How can a small protein grip a helical surface where hydrocarbon and charge lie side by side? That was the problem posed by this site on the bacterial L-2-amino-thiazoline-4-carboxylic acid hydrolase. Its valines, leucines and alanines offered something to bury, but nearby acids and bases would need either partners or access to water.

The target sequence was: MTGKPTNKLLYDAIKDRGTAYLMVFRELKARYGEDEAKDVMRSASRAHGLHIGRSLADCAPRDFQCMARGFAKSPDDGSVFCPDIRRLDSTCLEVKMMACPIKDAWVEAGCSEAEIITLLYCASALDEATLEAAGFDYEIELWSPGQEGCCLTRITEKTNL

The starting design, a 92-residue minibinder, was: MSVLGKAMAAKTAEEEEKYLEKLMKKLKKSDYYEDFGKSILRLEKKSDPKEFEETQQLILMIMKAFATPGLIEALADDEDDIEELKALLGLN

Co-folded model of the target and the binder:
């Protein structure tokens, strides 16, 4: 519940995705440099997020309950990422992910905090694209050393009509 | 040789290479994956053929890690494509 996943099989599967993500990032960085590796990893993550986000478009423009179910508690009703919904009302959804199997893979691999922050920057493009395709404004605060859990996301009605 | 490149080469290498080229073309043409396709094209231009072949294997690893049935349907042109993409991405 409080940062402890309850669906071990799905948690482990997503952790494996994190391991693959790290391996590809490091190899691209070695071949092409860090800027190019970040670009490739972010654009791949965005492509995945656009796919996910289009399935959430019916939540727009302000059905934050819909987004809490489809975005914040995905996958498996929050059993993996352990979302802490800090605000949910008619104007905003704010959620902190209290667990992250992908980040856990990077911690277990011995990544430095700087590398973890870089990888979160890359992987967060998935959520950026998801929220863009779903039709919402958003703000993502990446995890930083000393914080519990992982990233904090704030979702609001899109203002640019 | 990367661990990922070695693992990928252990199976039907000739068939994988042929279908990887097909996958790259689909990614470049897809409105759904336009930005990713542009990134791949940029790497292709920066690489010699051997170096890019290894890069394609890395791209396949990302696709396998995040592939879903909806993603296959978004990329496929017909039912034969769906079967080929599922096989390539390990979604059989």

Structures and effects on binding alike were computed, each verdict being a judgment on a predicted interface rather than a measurement.

Binder helix 3 laid F36 against target S43 and A44, and L43 against target V40, while its R42 and K46 paired with target E36. Helix 4 covered the patch around target V24 and L28 with L58, M61 and I62, and its F66 reached target Y21 and H48. In a loop, the binder's Y32 met target H51 and R54. The target had a Y32 too, so keep the two apart. This design was the first lead, and each mutant was built on, and compared with, the current lead.

## Mutant 1

D35Y, S39F and A65E together were predicted to diminish binding sharply. In helix 3, binder D35 had grazed target S43 and R46, and binder S39 had hydrogen-bonded to target D39 and S43. In helix 4, A65 had rested against target R17. The mutant could not be placed reliably. Phenylalanine cannot replace a hydroxyl's bonds, and all three side chains grew, so lost bonding and crowding were both plausible causes.

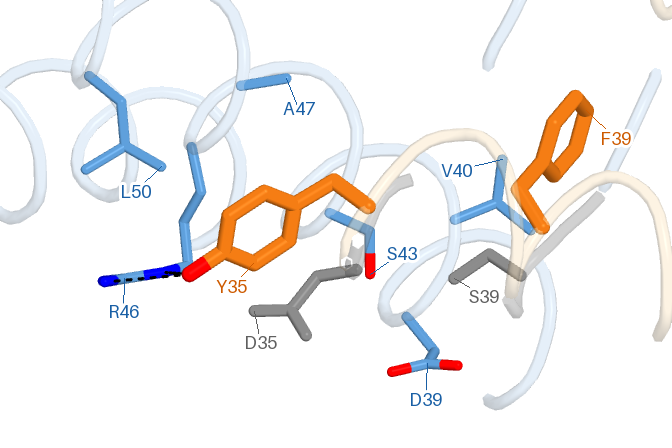
S39F and D35Y near target D39, S43 and R46, with old side chains gray, new ones orange and target residues blue. Dashes in these pictures mark polar contacts in a single prediction; the text goes by what most predictions agree on, which may be fewer bonds.

## Mutant 2

With Y32D, K46H and I62Y, the modelled interface deteriorated. Binder Y32 had leaned on target H51 and R54, K46 had formed a salt bridge with target E36, and I62 had touched target V24 and M41. No trustworthy arrangement emerged. Aspartate offers no ring, histidine is short and mostly neutral, and tyrosine needs more room than isoleucine, so any of them might have contributed.

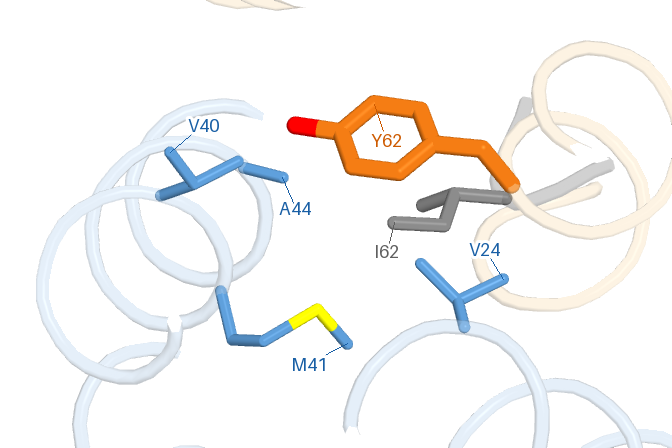
I62Y beside target V24, V40, M41 and A44.

## Mutant 3

R42V with A65S was predicted to be very harmful. From helix 3, R42 had bridged the target acids E36 and D39, which valine has neither the reach nor the charge to do. Serine added only a hydroxyl to the binder residue facing target R17. The lost charge seemed the likelier cause, but the binding mode was too uncertain to check.

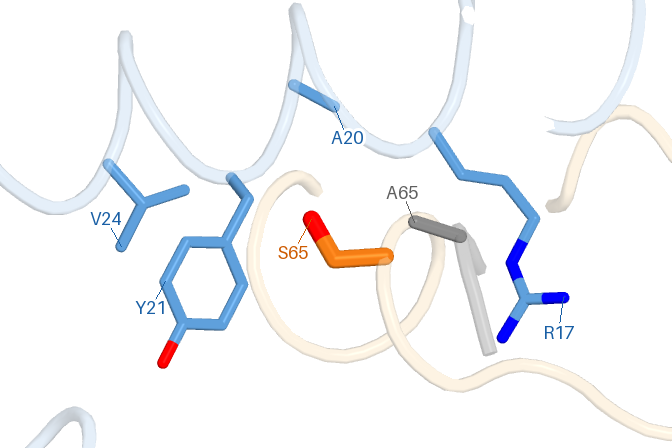
A65S among target R17, A20, Y21 and V24.

## Mutant 4

Combining L43V and A65D made the modelled interface deteriorate badly. Binder L43 had nestled among target Y32, E36 and V40, and the shorter valine may have left a gap. Aspartate might have paired with target R17, but no dependable complex appeared. Every replacement of binder A65 so far had accompanied a large loss, though never alone.

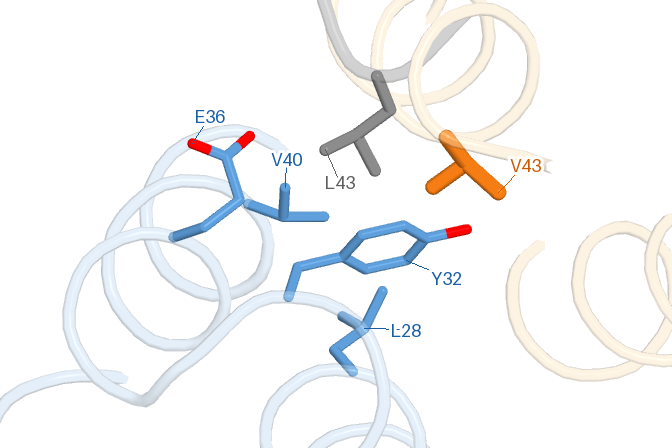
L43V facing target L28, Y32, E36 and V40.

## Mutant 5

F36E and E51D were predicted to diminish binding greatly. Binder F36 had covered target S43 and A44, while the loop residue E51 had touched target Y32. How the mutant sat remained unresolved. Glutamate would have had to shed water against small, uncharged side chains, probably a heavier cost than shortening an acid in a loop.

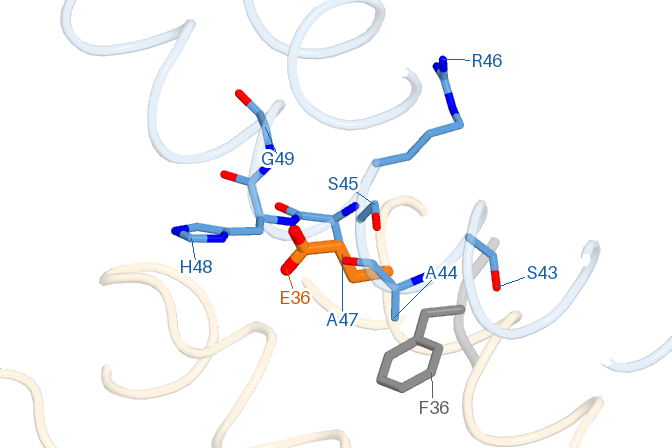
F36E near target S43, A44 and A47, with the mutant laid onto the earlier design's pose.

## Mutant 6

T55V and Q56K, neighbours in helix 4, were predicted to boost binding substantially. Binder T55 had hydrogen-bonded to target Y32, whereas valine, similar in shape but nonpolar, packed against it. Binder position 56 had no lasting contact before or after, making valine the likelier contributor, though this was not isolated.

Elsewhere, binder Y32 gained packing and a hydrogen bond to the backbone at target L50, and binder F36 reached target A47. Binder S39 and R42 lost their links to target D39, and I62 left target V24. Both changes were carried forward in the new lead.

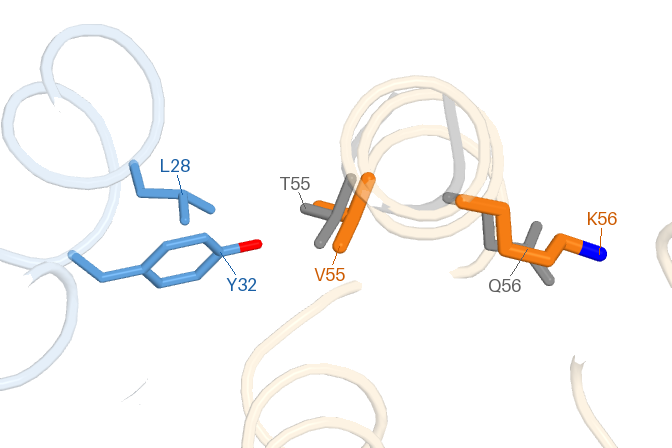
T55V and Q56K, shown with target L28 and Y32.

## Mutant 7

Next came S47M and I62E, predicted to be severely harmful. The binder's loop residue S47 had hydrogen-bonded to target Y32, and I62 now lay against target Y21 and M41. No convincing fit was found. Methionine removed the hydroxyl and glutamate brought charge to an oily patch, and either could have been costly.

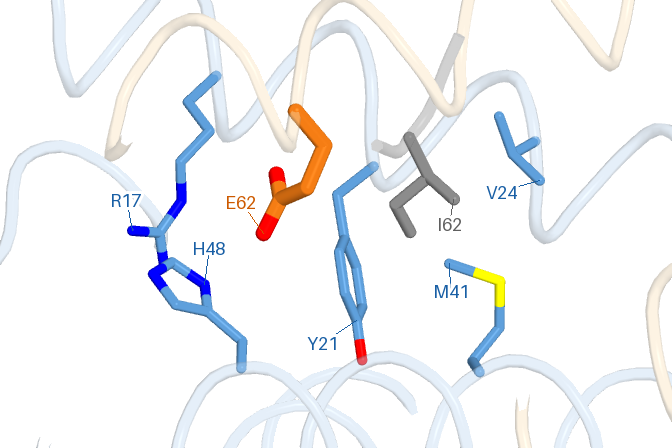
I62E near target Y21, V24 and M41.

## Mutant 8

Under E51G and I62L, the modelled interface deteriorated markedly. Binder E51 had only brushed target R31, and leucine kept the greasy character that I62 presented to target Y21 and M41. Yet the mutant found no reliable position. Glycine may have loosened the loop, or the branching of isoleucine may have mattered; the contacts did not settle it.

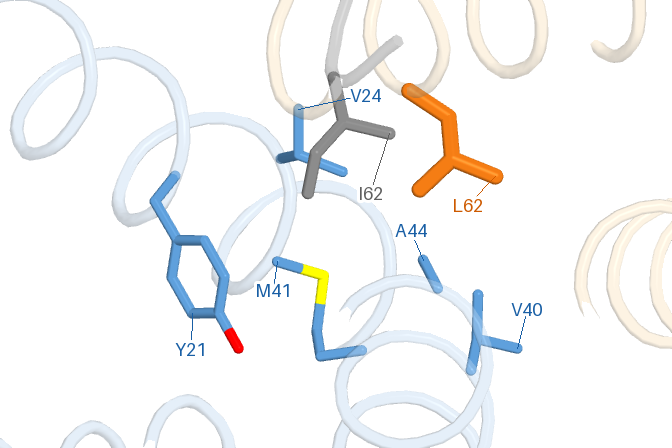
I62L surrounded by target Y21, V24, V40 and M41.

## Mutant 9

Y32F with K46R was predicted to be harmless, leaving binding about level. At binder position 32, phenylalanine gave up hydrogen bonds to the backbone of target L50 and H51 but still lay against both residues and R54. Arginine preserved the salt bridge to target E36, while losing lysine's contact with target Y32. The ring and the positive charge apparently sufficed. The current lead stayed in place.

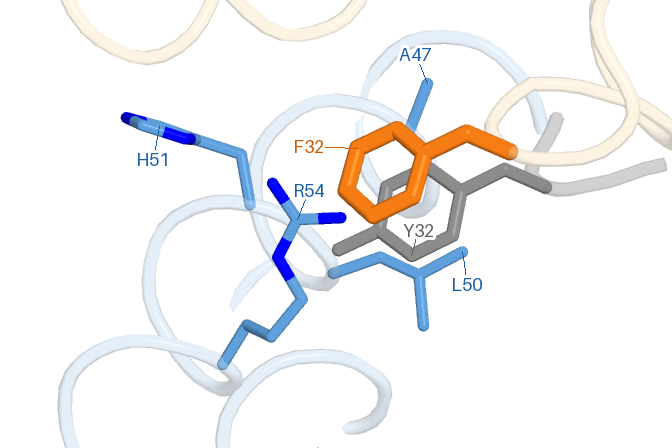
Y32F against target L50, H51 and R54.

## Mutant 10

The pair E51L and L58W was predicted to diminish binding steeply. Binder position 51 lost its faint touch on target R31. In helix 4, L58 had met target E27, and tryptophan reached both E27 and R31. Other contacts appeared, including binder R42 with target D39, but binder Y32 lost its bonds to the target backbone and binder F36 left target S43. The larger ring may have nudged the binder out of register.

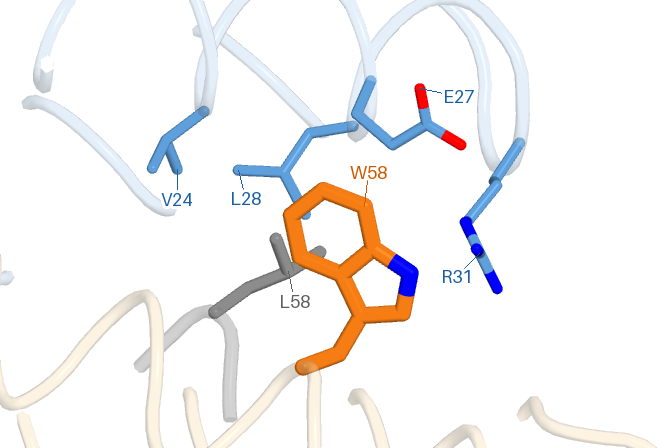
L58W next to target V24, E27, L28 and R31.

## Mutant 11

For Y33R and V55E, the prediction was a large loss of binding. The binder's loop residue Y33 had covered target A47, and V55 had rested on target Y32. Both nonpolar contacts now fell to charged side chains, and the complex could not be modelled with confidence. The cost of burying charge was a reasonable explanation at either position.

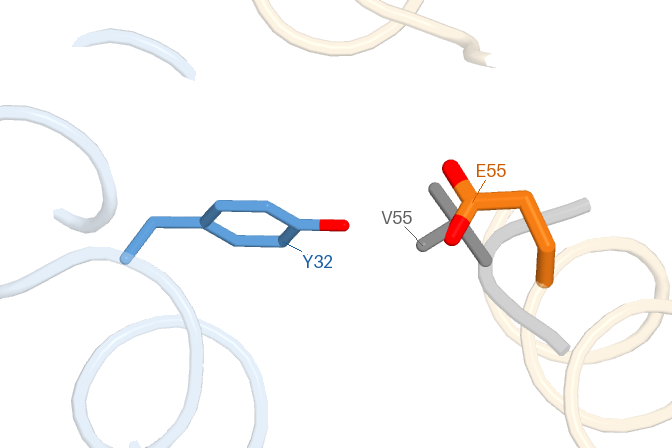
V55E near target Y32, with the mutant laid onto the earlier design's pose.

## Mutant 12

Y32H and F36Y were predicted to be harmful. Histidine at binder position 32 kept contact with target R54 but lost target L50 and H51. Tyrosine at binder position 36 retained target S43, A44 and A47. Since phenylalanine had been tolerated at 32, the smaller, more polar ring was suspect, although the added hydroxyl at 36 could also have hurt.

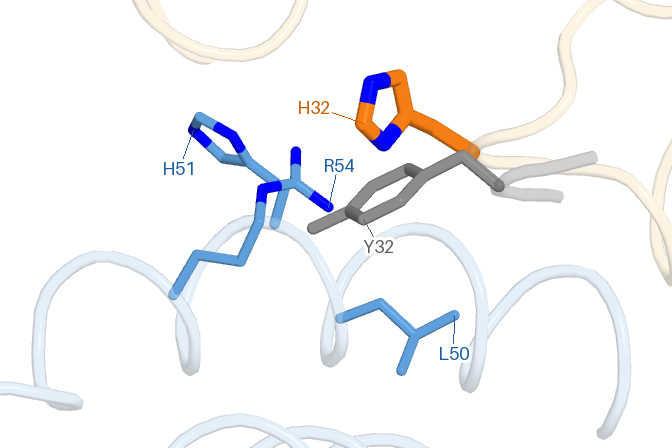
Y32H alongside target L50, H51 and R54.

## Mutant 13

The changes Y33F and F36S caused the modelled interface to deteriorate severely, and no credible arrangement remained. Phenylalanine at binder position 33 could in principle still have covered target A47. Serine, however, removed the ring that binder F36 had spread across target S43, A44 and A47, making it the more probable cause.

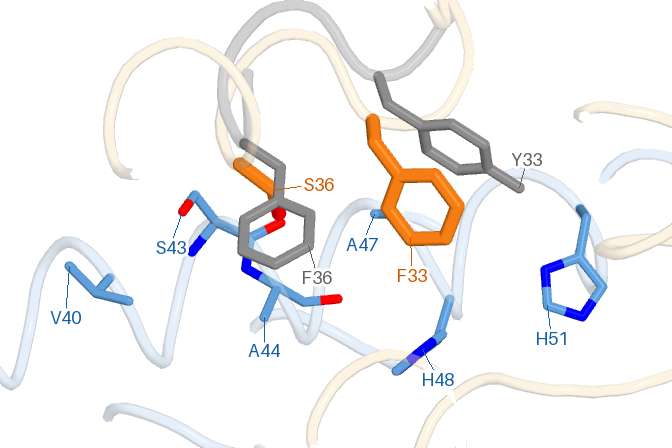
F36S and Y33F near target S43, A44 and A47, with the mutant laid onto the earlier design's pose.

## Mutant 14

F36I with F66W was predicted to diminish binding. Isoleucine held target S43 and A44 but no longer reached A47. Tryptophan kept the contacts of binder F66 with target Y21, H48 and L126, adding target I102 and a backbone hydrogen bond with H48. Those additions did not rescue the pair, perhaps because isoleucine was a poor substitute for a flat ring.

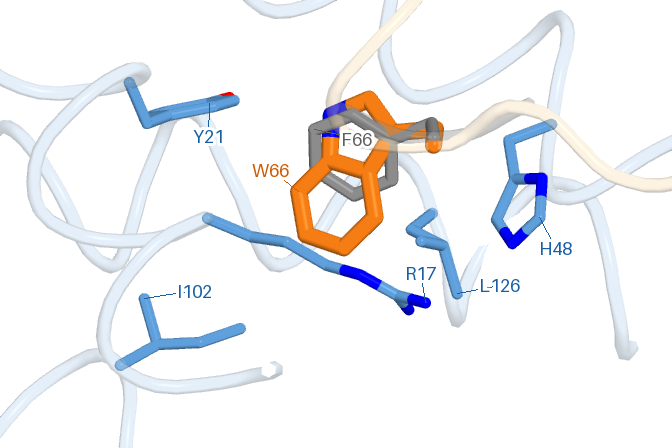
F66W among target Y21, H48, I102 and L126.

## Mutant 15

The modelled interface deteriorated with K22Q, D35N and G70E. Binder position 22, in helix 2, stayed clear of the target. Binder D35 had formed a salt bridge with target R46 in the current lead, while neutral asparagine merely skimmed target S43. In helix 5, E70 settled against target H51, which glycine had hardly reached. Binder Y32 also lost target L50, and binder F36 lost target A47. The missing salt bridge may have contributed.

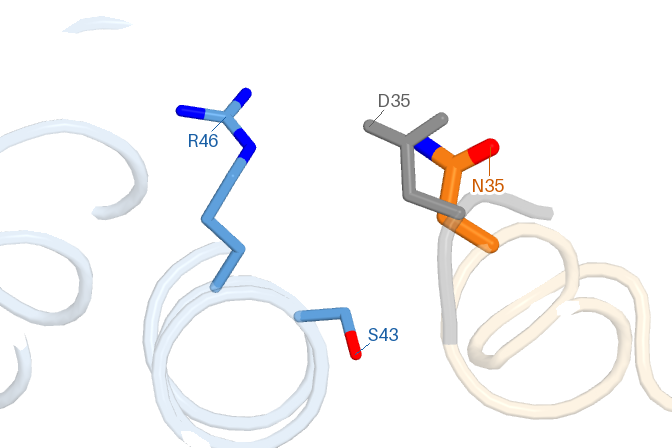
D35N opposite target S43 and R46.

## Mutant 16

L60K, G70E and L71A together were predicted to be helpful. Binder E70 again lay against target H51. Position 60 in helix 4 made no persistent contact, and shortening binder L71 removed a glancing touch on target H48 and H51. Binder Y32 traded its hold on target L50 and the nearby backbone for a hydrogen bond to target H51, while Y33 gained target H48 and I62 regained target V24.

G70E had now appeared in both a loss and a gain, so its own effect remained uncertain. All three changes passed into the new lead.

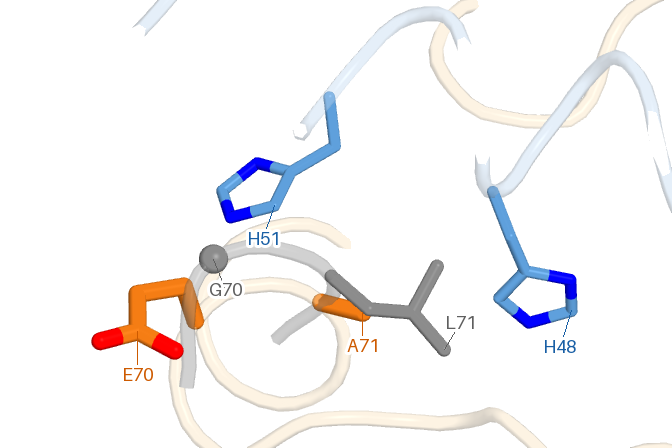
G70E and L71A beside target H48 and H51.

## Mutant 17

E16M and A71L, which restored the original leucine, were predicted to boost binding strongly. Neither position, in binder helices 2 and 5, held a steady target contact before or after, so direct contacts did not explain the gain. An effect on the binder's own packing was possible. Binder D31 acquired a salt bridge with target R54, and binder Y32 gained target A47 and L50 while losing its hydrogen bond to target H51. Binder Y33 left target H48, and binder E54 no longer packed against target R31. Both changes were kept.

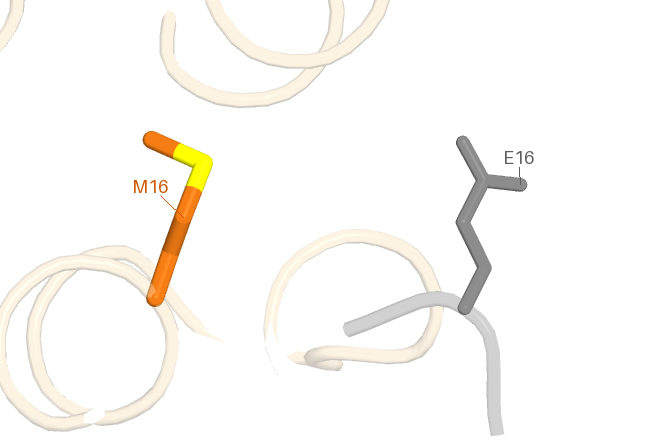
E16M, with the old binder laid onto the new pose and no target residue close enough to be drawn.

## What the target wanted

Mutant 17 was the best design overall, with a confidently modelled interface and far better predicted binding than the start. It carried E16M, T55V, Q56K, L60K and G70E.

Its sequence was: MSVLGKAMAAKTAEEMEKYLEKLMKKLKKSDYYEDFGKSILRLEKKSDPKEFEEVKQLIKMIMKAFATPELIEALADDEDDIEELKALLGLN

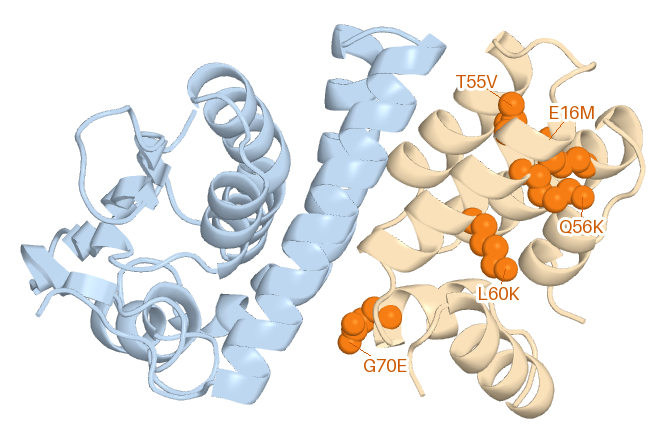
The final complex, with the target pale blue, the binder pale orange and side chains differing from the start as orange spheres.

Because changes always came in groups, each preference was an inference. The predictions favored an aromatic ring at binder position 32, tyrosine or phenylalanine, against target L50, H51 and R54, with binder Y33 on target A47. They favored phenylalanine at binder 36 over target S43 and A44, and valine at 55. Binder L43, L58, M61 and I62 supplied aliphatic cover for target V24, L28 and V40, while binder A65 met target A20 and F66 met target Y21 and M41.

Around that core, they favored positive charges at binder 42 and 46 for target E36 and D39, and acids at binder 31 and 51 for target R54 and R31. Small hydroxyls at binder 39 and 47 bonded to target S43 and Y32, and binder E70 bonded to target H51.

They weighed against charge at binder 33, 36, 55, 62 or 65, against trading away the ring at 36 or the charge at 42, and against tryptophan at 58 or 66, where extra contacts came with weaker predicted binding.